Reshaping an antibody interface on a bacterial VOC domain-containing protein

The starting design is an antibody Fv that sits across two strands of a bacterial VOC domain-containing protein, reaching a helix on one side and a loop on the other.

Target: MSTPVISGDGIFSHIFIGAADLQKSVAFYDAALGALGIKNLGPFNNGWVLFGREKPAFIIARPGNGEAPSSNGVTIGFAAATPAEVDAFHAAGLAAGGIDEGQPGARGHLPGAYAAYLRDPAGNKVCSYTFV

Starting design: VH: QVQLQQSDAELVKPGASVKISCKASGYIYDGAEMHWVKQKPEQGLEWIGYITLSNGNTKYNEKFKGKATLTADKSSSTAYMQLNSLTSEDSAVYFCKMNGKGYWGQGTTLTVSS VL: DIVMTQSQKFMSTSLGNRVSVTCKASQNVKGGLAWFQQKPGQSPKTLIYSADVRNSGVPDRFTGSGSGTDFTLTINNVQSEDLAEYFCQQSYSDTHTFGGGTKLEIK

Computed backbone of the complex, before any changes:
């Protein structure tokens, strides 16, 4: 099992994204991130839903101002250990209400990259990457 | 995926102290909180407080300060609640509950009787 | 402390009906609201967290709705196993508080 070449630099304490329908977003991330070994850690305080491996690092919540979430131009990449995990991320996310934004495969602009892209139920763009 | 196992029922005399345990098994994330809840017969639920398993930090409901003391053993993933100066008002079922996806212990019945 | 009020202490219904359990907070609790089910002699079980997110293994006939101060747990197609007491809880403030409970009886 190979270790991802891009695995983060520790510059983020967390990532926080908006959900339009929290139940649908949680179901999507349960499935897609579950395929990467990233677990739903449950609610926190005022209804945030936490995800992580060892520590909470990815948070879903309703936007505080009550408006629709907006993240045009943002892509959040989740580390995968193997191409099989990237495949599973994409398949599980599609089955759980995601939209295809790029099938699993090589990426010509990143030598050795194997990645897949999805839109979550709120329209946020996410991907999973591993480098072979 | 987390299971909480509480210590057995207790029968104690007024004025005594008791220590109830709650052992967590399964996946427990860094920063997870163990909460304690009191339920008297015929009554609702009262929140006592919590302890953060990784660092021992506590928060108490003011009503229970001085009555309850929360501690934890990080190496065994076990939380403890000590109840002091027991009276009949302390007779209840006590639950531990981990924050997160609905993990509750089975409850520990405390009976304070002479 | 934030007072959580469940105005109906008892509700009675028939199998297959729809029932709604209400919970009103004395202050805005945003999405820090959970619903628990407690059957006689058992520990509570979490049905809904974050106001409307169904916990794992909870049938989809249970739904949570509402925000701010007014919250509802709806049980569609009531089954015999739904005989229980239902509690809301806010976790928004430093001192968590529970509603007084609503006992559901099935005719």
């Amino acid at each position: 099992m190979s270790t991802p070449v891009i695995s983060g630099d520790g510059i983020f304490s967390h990532i926080f994204i908006g959900a339009a329908d929290l139940q649908k977003s949680v179901a999507f991330y349960d499935a897609a991130l579950g395929a990467l070994g990233i677990k739903n850690l449950g609610p926190f305080n005022n209804g945030w839903v936490l995800f992580g491996r060892e520590k909470p690092a990815f948070i879903i919540a309703r936007p505080g101002n009550g408006e629709a979430p907006s993240s045009n131009g943002v892509t959040i990449g989740f580390a995968a250990a193997t191409p099989a995990e990237v495949d599973a991320f994409h398949a599980a996310g599609l089955a759980a209400g995601g939209i295809d934004e790029g099938q699993p495969g090589a990426r010509g602009h990143l030598p050795g990259a194997y990645a897949a892209y999805l839109r979550d139920p709120a329209g946020n763009k996410v991907c999973s990457y591993t480098f072979v | 995926q987390v299971q909480l196992q509480q210590s057995d029922a207790e029968l104690v005399k007024p004025g005594a102290s008791v220590k109830i345990s709650c052992k967590a098994s399964g996946y427990i994330y860094d920063g997870a909180e163990m909460h304690w809840v009191k339920q008297k017969p015929e009554q609702g639920l009262e929140w006592i407080g919590y302890i953060t398993l990784s660092n021992g930090n506590t928060k108490y409901n003011e009503k229970f300060k001085g009555k309850a003391t929360l501690t934890a053993d990080k190496s065994s993933s076990t939380a403890y609640m000590q109840l002091n100066s027991l009276t009949s008002e302390d007779s209840a079922v006590y639950f531990c509950k981990m924050n997160g996806k609905g993990y509750w212990g089975q409850g520990t019945t405390l009976t304070v009787s002479s | 402390d934030i007072v959580m009020t469940q105005s109906q202490k008892f509700m009675s219904t028939s199998l297959g009906n729809r029932v709604s359990v209400t919970c009103k907070a004395s202050q805005n609790v945003k999405g820090g609201l959970a619903w628990f089910q407690q059957k006689p002699g058992q520990s509570p079980k979490t049905l809904i967290y974050s106001a409307d997110v169904r916990n794992s293994g909870v049938p989809d006939r249970f739904t949570g709705s509402g925000s701010g101060t007014d919250f509802t747990l709806t049980i569609n197609n009531v089954q015999s196993e739904d005989l229980a007491e239902y509690f809301c809880q806010q976790s928004y403030s430093d001192t968590h508080t529970f509603g007084g409970g609503t006992k559901l009886e099935i005719k």

Binder residues carry H: or L: for the heavy or light chain, target residues have no prefix, and numbering is sequential along each chain. Every structure and binding outcome here is computed, and nothing was measured.

CDR-H1 lies against Lys39, Leu41 and the loop from Arg53 to Pro56, while CDR-H3 touches Asn40. CDR-L2 and the framework residue L:Tyr49 span the strands, Arg62 and the helix bearing Leu22, Gln23 and Val26. CDR-L3 meets Asn45 and Asn46. Each round mutates the template, meaning the best design so far.

Round 1 makes H:L53F/H:N99T/H:K101N. H:Leu53 in CDR-H2 and H:Asn99 in CDR-H3 have no steady target contact, while H:Lys101 packs against Asn40. Here is the call for the trio: predicted binding is down. No reliable pose emerges. Shortening the one residue that touches the target is a plausible cause, but this round cannot separate the three mutations.

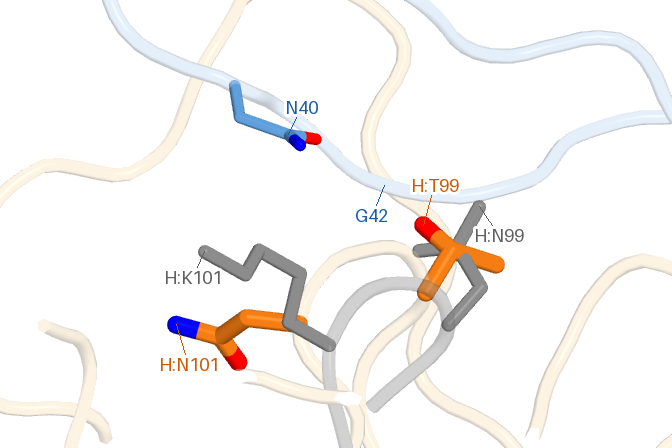
H:K101N and H:N99T near Asn40 and Gly42, with old side chains gray, new ones orange and target residues blue. Throughout, dashed lines are the polar contacts of just the one model drawn; a bond that most other predictions lack is treated as absent in the text.

Round 2 makes L:D52Y in CDR-L2, where the aspartate forms a salt bridge with Arg62. Compared with the template, it produces tighter predicted binding. The tyrosine hydrogen-bonds to Arg62 and packs against both that residue and Leu22, although the backbone of L:Ser50 loses its own bond to Arg62. An exposed salt bridge is often worth little, and a ring that covers nonpolar surface while keeping a polar link probably offers more. L:D52Y enters the template.

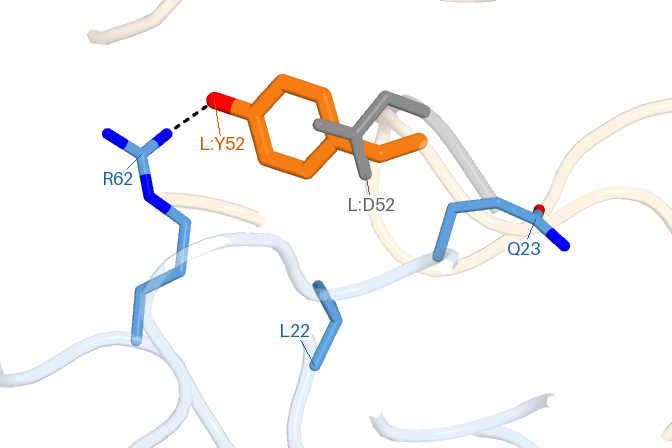
L:D52Y beside Leu22, Gln23 and Arg62.

Round 3 makes L:Y49V. This framework tyrosine hydrogen-bonds to Asn40 and rests on Pro43 and Val49. Prediction places the variant far below the template, and it finds no dependable pose. Valine has neither the reach of the ring nor its hydroxyl, so it likely gives up the packing and the bond together.

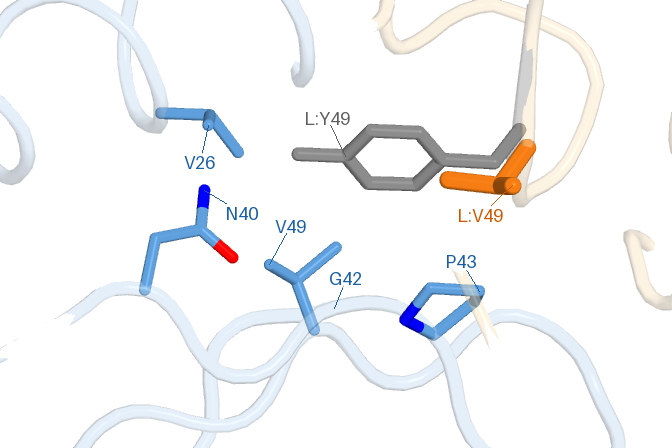
L:Y49V laid onto the earlier design's pose, with Val26, Asn40, Gly42, Pro43 and Val49.

Round 4 makes L:S50Q in CDR-L2. The serine lies against Gly47 and hydrogen-bonds to its backbone. The mutation is a large loss for predicted binding, leaving the placement of the antibody uncertain. A glycine lets a partner come very close to the main chain, and glutamine may simply be too long for that gap.

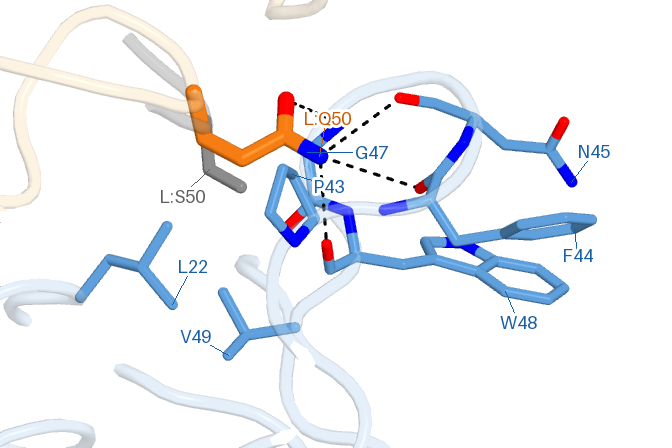
L:S50Q near Leu22 and the stretch from Pro43 to Val49.

Round 5 makes H:D30S/L:V53I/L:R54F. H:Asp30 in CDR-H1 shares a backbone hydrogen bond with Glu54 and packs on Lys55. In CDR-L2, L:Val53 touches Leu22 and Val26, and the backbone of L:Arg54 bonds to Gln23. The call for this set is that predicted binding is sharply down. With no trustworthy pose and two separate patches altered, the damage cannot be traced to any one mutation.

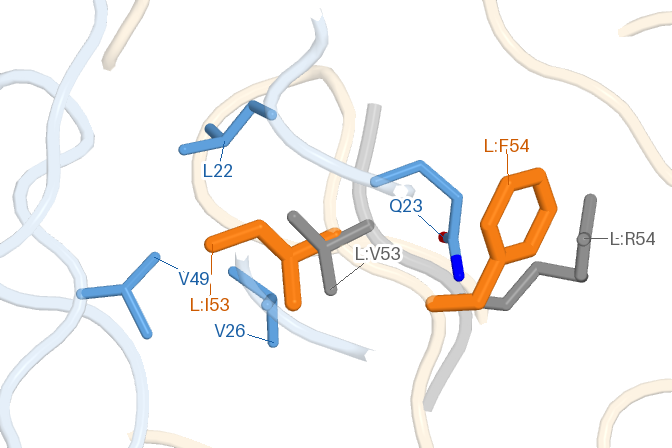
L:V53I and L:R54F laid onto the earlier design's pose, with Leu22, Gln23, Val26 and Val49.

Round 6 makes L:S50T, returning to the serine that bonds to the Gly47 backbone. Against the template, it produces much looser predicted binding, and no pose is convincing. Threonine keeps the hydroxyl and adds only a methyl group, which suggests that the site is too cramped even for a small branch.

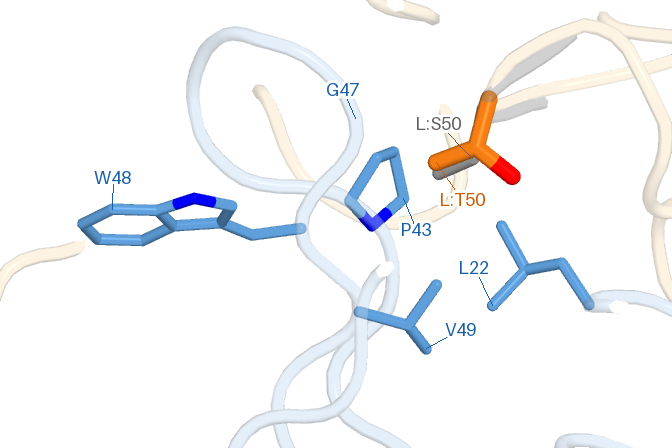
L:S50T among Leu22, Pro43, Gly47, Trp48 and Val49.

Round 7 makes L:S50W at the same contact with Gly47. The computed result puts it far below the template, again without a settled pose. Tryptophan removes the hydroxyl and adds a great deal of bulk, so the failure fits the picture of a tight space.

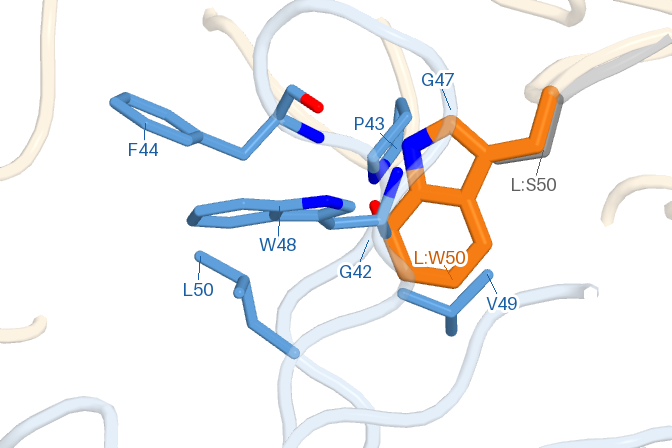
L:S50W laid onto the earlier design's pose, near Gly42 to Phe44 and Gly47 to Leu50.

Round 8 makes H:G31F/H:A32Y/L:Y92Q. The two small CDR-H1 residues have no steady target contact, and L:Tyr92 in CDR-L3 packs on Asn46. Together the mutations are a gain for predicted binding. H:Phe31 settles against Leu41, Leu50 and Pro56, H:Tyr32 hydrogen-bonds to the Leu41 backbone, and L:Gln92 only grazes Asn46.

Nearby contacts shift too. H:Tyr29 trades Pro56 for Glu54, H:Tyr27 leaves Lys39, H:Asp30 loses its backbone bond, and L:Arg54 gains packing on Gln23. Covering a hydrophobic patch is a likely source of the gain, though this round cannot apportion credit. All three mutations are carried forward.

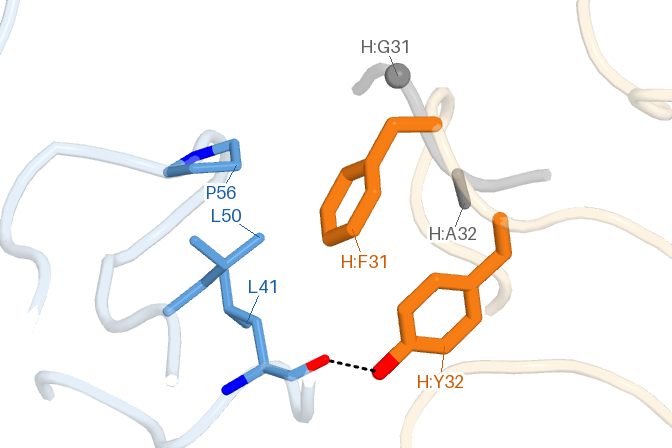
H:G31F and H:A32Y beside Leu41, Leu50 and Pro56.

Round 9 makes H:K101N alone, replacing the CDR-H3 lysine that packs on Asn40. The call here is a steep drop in predicted binding, with no reliable pose. Asparagine is shorter and uncharged, and either difference could matter. This supports the suspicion from round 1, although the template has changed since then.

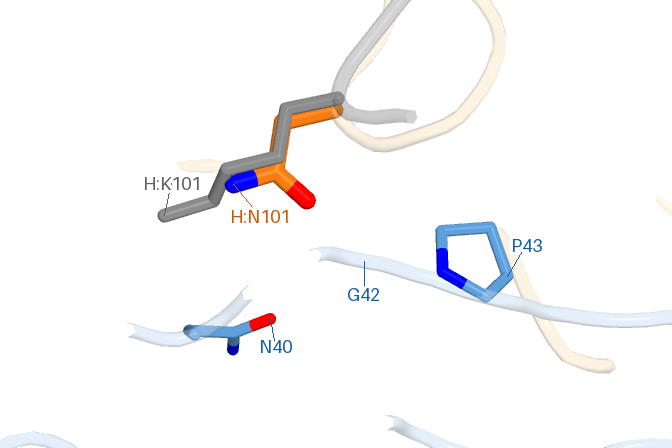
H:K101N near Asn40, Gly42 and Pro43.

Round 10 makes L:G31T/L:G32F/L:S91G. The two CDR-L1 glycines skim the turn around Asn46, and L:Ser91 in CDR-L3 hydrogen-bonds to the Asn45 backbone. Relative to the template, the set produces far looser predicted binding. L:Phe32 packs along Asn45 to Trp48, while L:Thr31 and L:Gly91 make only faint contact.

Other contacts appear, from H:Lys101 to Leu41 and from L:Ala34 and L:Ser50 to Asn46. However, the L:Ser91 bond is gone, L:Tyr49 and L:Tyr52 lose their bonds to Asn40 and Arg62, and L:Val53 leaves Val26. The mutations may together nudge the light chain out of position, so that new packing comes at the cost of established contacts.

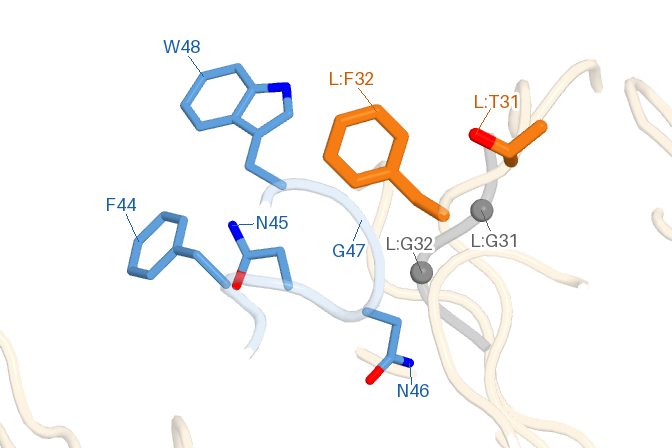
L:G32F and L:G31T along Phe44, Asn45, Asn46, Gly47 and Trp48.

Round 11 makes L:Y52D, restoring the original residue in place of the tyrosine that packs on Leu22 and Arg62 and bonds to the latter. Modelling places it far below the template. The salt bridge with Arg62 returns, but the ring's packing disappears and L:Arg54 no longer packs on Gln23. The aspartate also lies close to the like-charged Asp21. Lost packing and repulsion plausibly outweigh the salt bridge, in agreement with round 2.

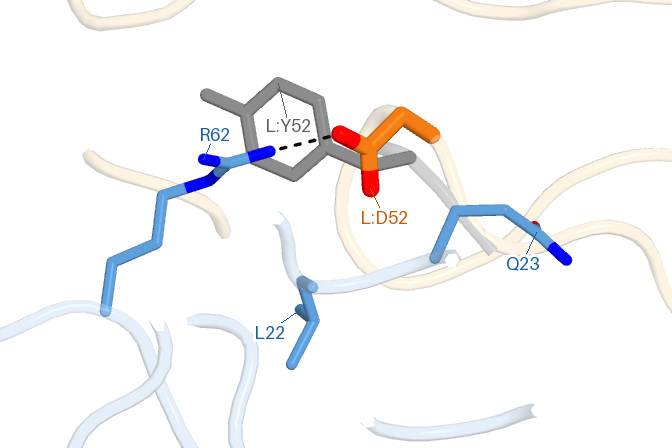
L:Y52D beside Leu22, Gln23 and Arg62.

Round 12 makes H:F31V, changing the ring that covers Leu41, Leu50 and Pro56. It is a loss for predicted binding. Valine keeps Pro56 but reaches neither leucine, so hydrophobic character apparently needs enough size behind it. This single mutation suggests that H:Phe31 supplies at least part of the gain in round 8.

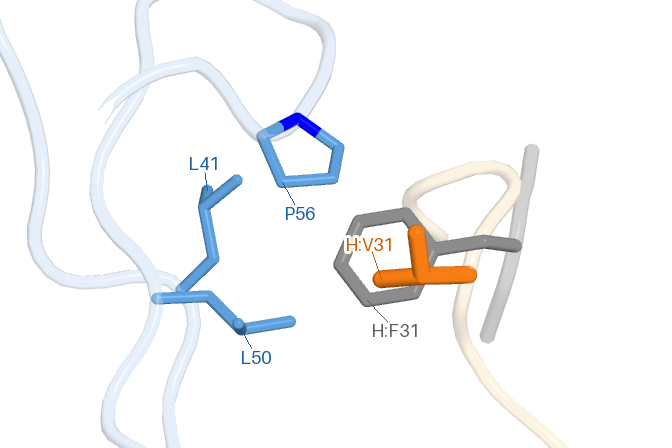
H:F31V facing Leu41, Leu50 and Pro56.

Round 13 makes L:S93N in CDR-L3, where the serine has no steady target contact. Here the call is that predicted binding is up. The asparagine itself only brushes Asn45, but neighbouring L:Gln92 gains a backbone-to-backbone hydrogen bond with Asn46. Farther away, H:Tyr29 bonds to the Arg53 backbone and H:Phe31 adds Phe44 to its partners. The benefit may come from a subtle reseating of the antibody, since the new side chain's own contact hardly explains it. L:S93N joins the template.

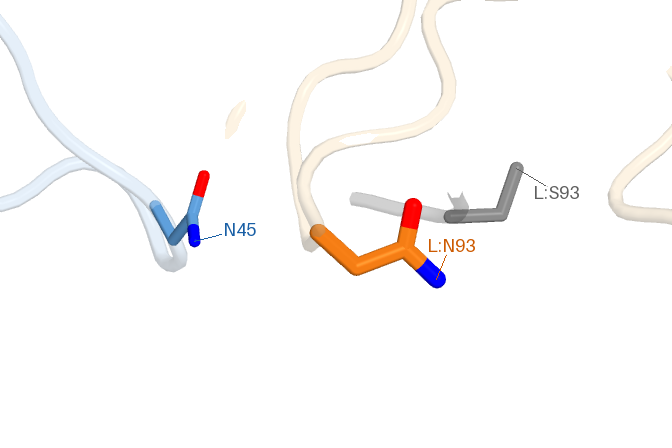
L:S93N next to Asn45.

Round 14 makes H:G100N in CDR-H3, where the glycine lightly touches Leu41, Gly42 and Pro43. Compared with the template, it produces looser predicted binding. The asparagine makes only glancing contact with Leu41 and Pro43. L:Ser50 gains a bond to the Trp48 backbone, but H:Tyr29 loses its bond to Arg53 and L:Lys30 loses its packing on Asn46. The added side chain seems to disturb the fit while contributing little itself.

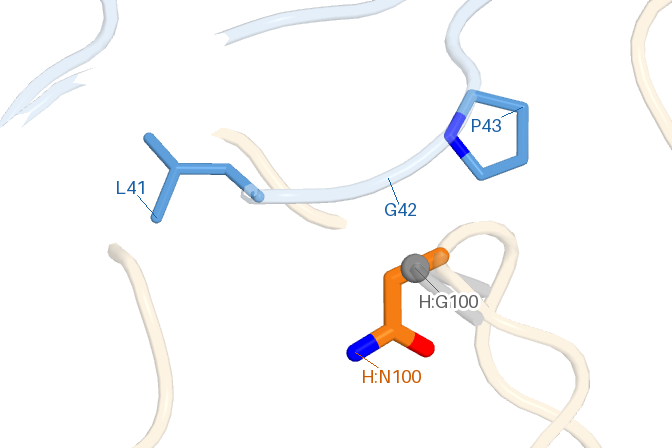
H:G100N near Leu41, Gly42 and Pro43.

Round 15 makes L:S50P, at the serine that packs on Gly47 and bonds to its backbone. Prediction ranks it far below the template, and no credible pose is found. Proline lacks the hydroxyl, adds a ring and constrains the loop. Across the replacements tried, the simplest inference is that this site needs serine's compact shape, probably along with its hydrogen bond.

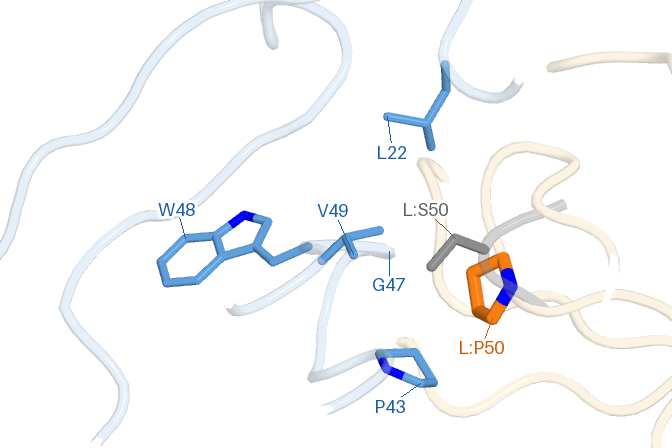
L:S50P laid onto the earlier design's pose, with Leu22, Pro43, Gly47, Trp48 and Val49.

Round 16 makes L:G31A in CDR-L1, where the glycine just reaches Asn46 and Gly47. The mutation is about neutral for predicted binding. The alanine forms a backbone-to-backbone hydrogen bond with Asn46, but this brings no clear advantage. A methyl group appears to be tolerated here, and the template keeps its glycine.

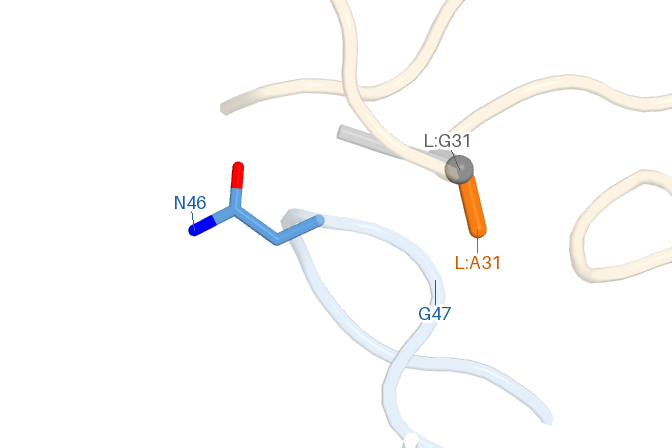
L:G31A beside Asn46 and Gly47.

The best design overall is the template from round 13, carrying H:G31F/H:A32Y/L:D52Y/L:Y92Q/L:S93N. Its modelled interface is confident, and its predicted binding is far better than that of the starting design.

Final design: VH: QVQLQQSDAELVKPGASVKISCKASGYIYDFYEMHWVKQKPEQGLEWIGYITLSNGNTKYNEKFKGKATLTADKSSSTAYMQLNSLTSEDSAVYFCKMNGKGYWGQGTTLTVSS VL: DIVMTQSQKFMSTSLGNRVSVTCKASQNVKGGLAWFQQKPGQSPKTLIYSAYVRNSGVPDRFTGSGSGTDFTLTINNVQSEDLAEYFCQQSQNDTHTFGGGTKLEIK

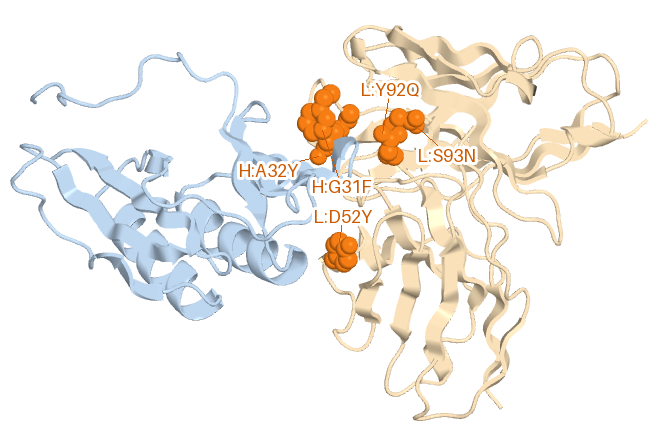
The whole final complex, with the target pale blue, the binder pale orange and side chains that differ from the start as orange spheres.

For this target, the predictions favor aromatic side chains on both flanks of the site. H:Phe31 covers Leu41, Phe44, Leu50 and Pro56, backed by hydrogen bonds from H:Tyr27, H:Tyr29 and H:Tyr32. L:Tyr52 combines packing on Leu22 with a bond to Arg62, beside L:Val53 on the helix. Between the flanks, they favor tyrosine at L:49 over Asn40, Pro43 and Val49, a long lysine at H:101 against Asn40, and a compact serine at L:50 against Gly47. Around Asn45 and Asn46, the preferred design is polar, with L:Ser91 retained, L:Gln92 bonding to Asn46 and asparagine at L:93.

The same predictions argue against shrinking H:Phe31, L:Tyr49 or H:Lys101, placing an acid at L:52 near Asp21, or enlarging L:Ser50. They also suggest caution about adding bulk at H:Gly100 or the CDR-L1 glycines, where the antibody passes close to the target and new contacts can cost existing ones.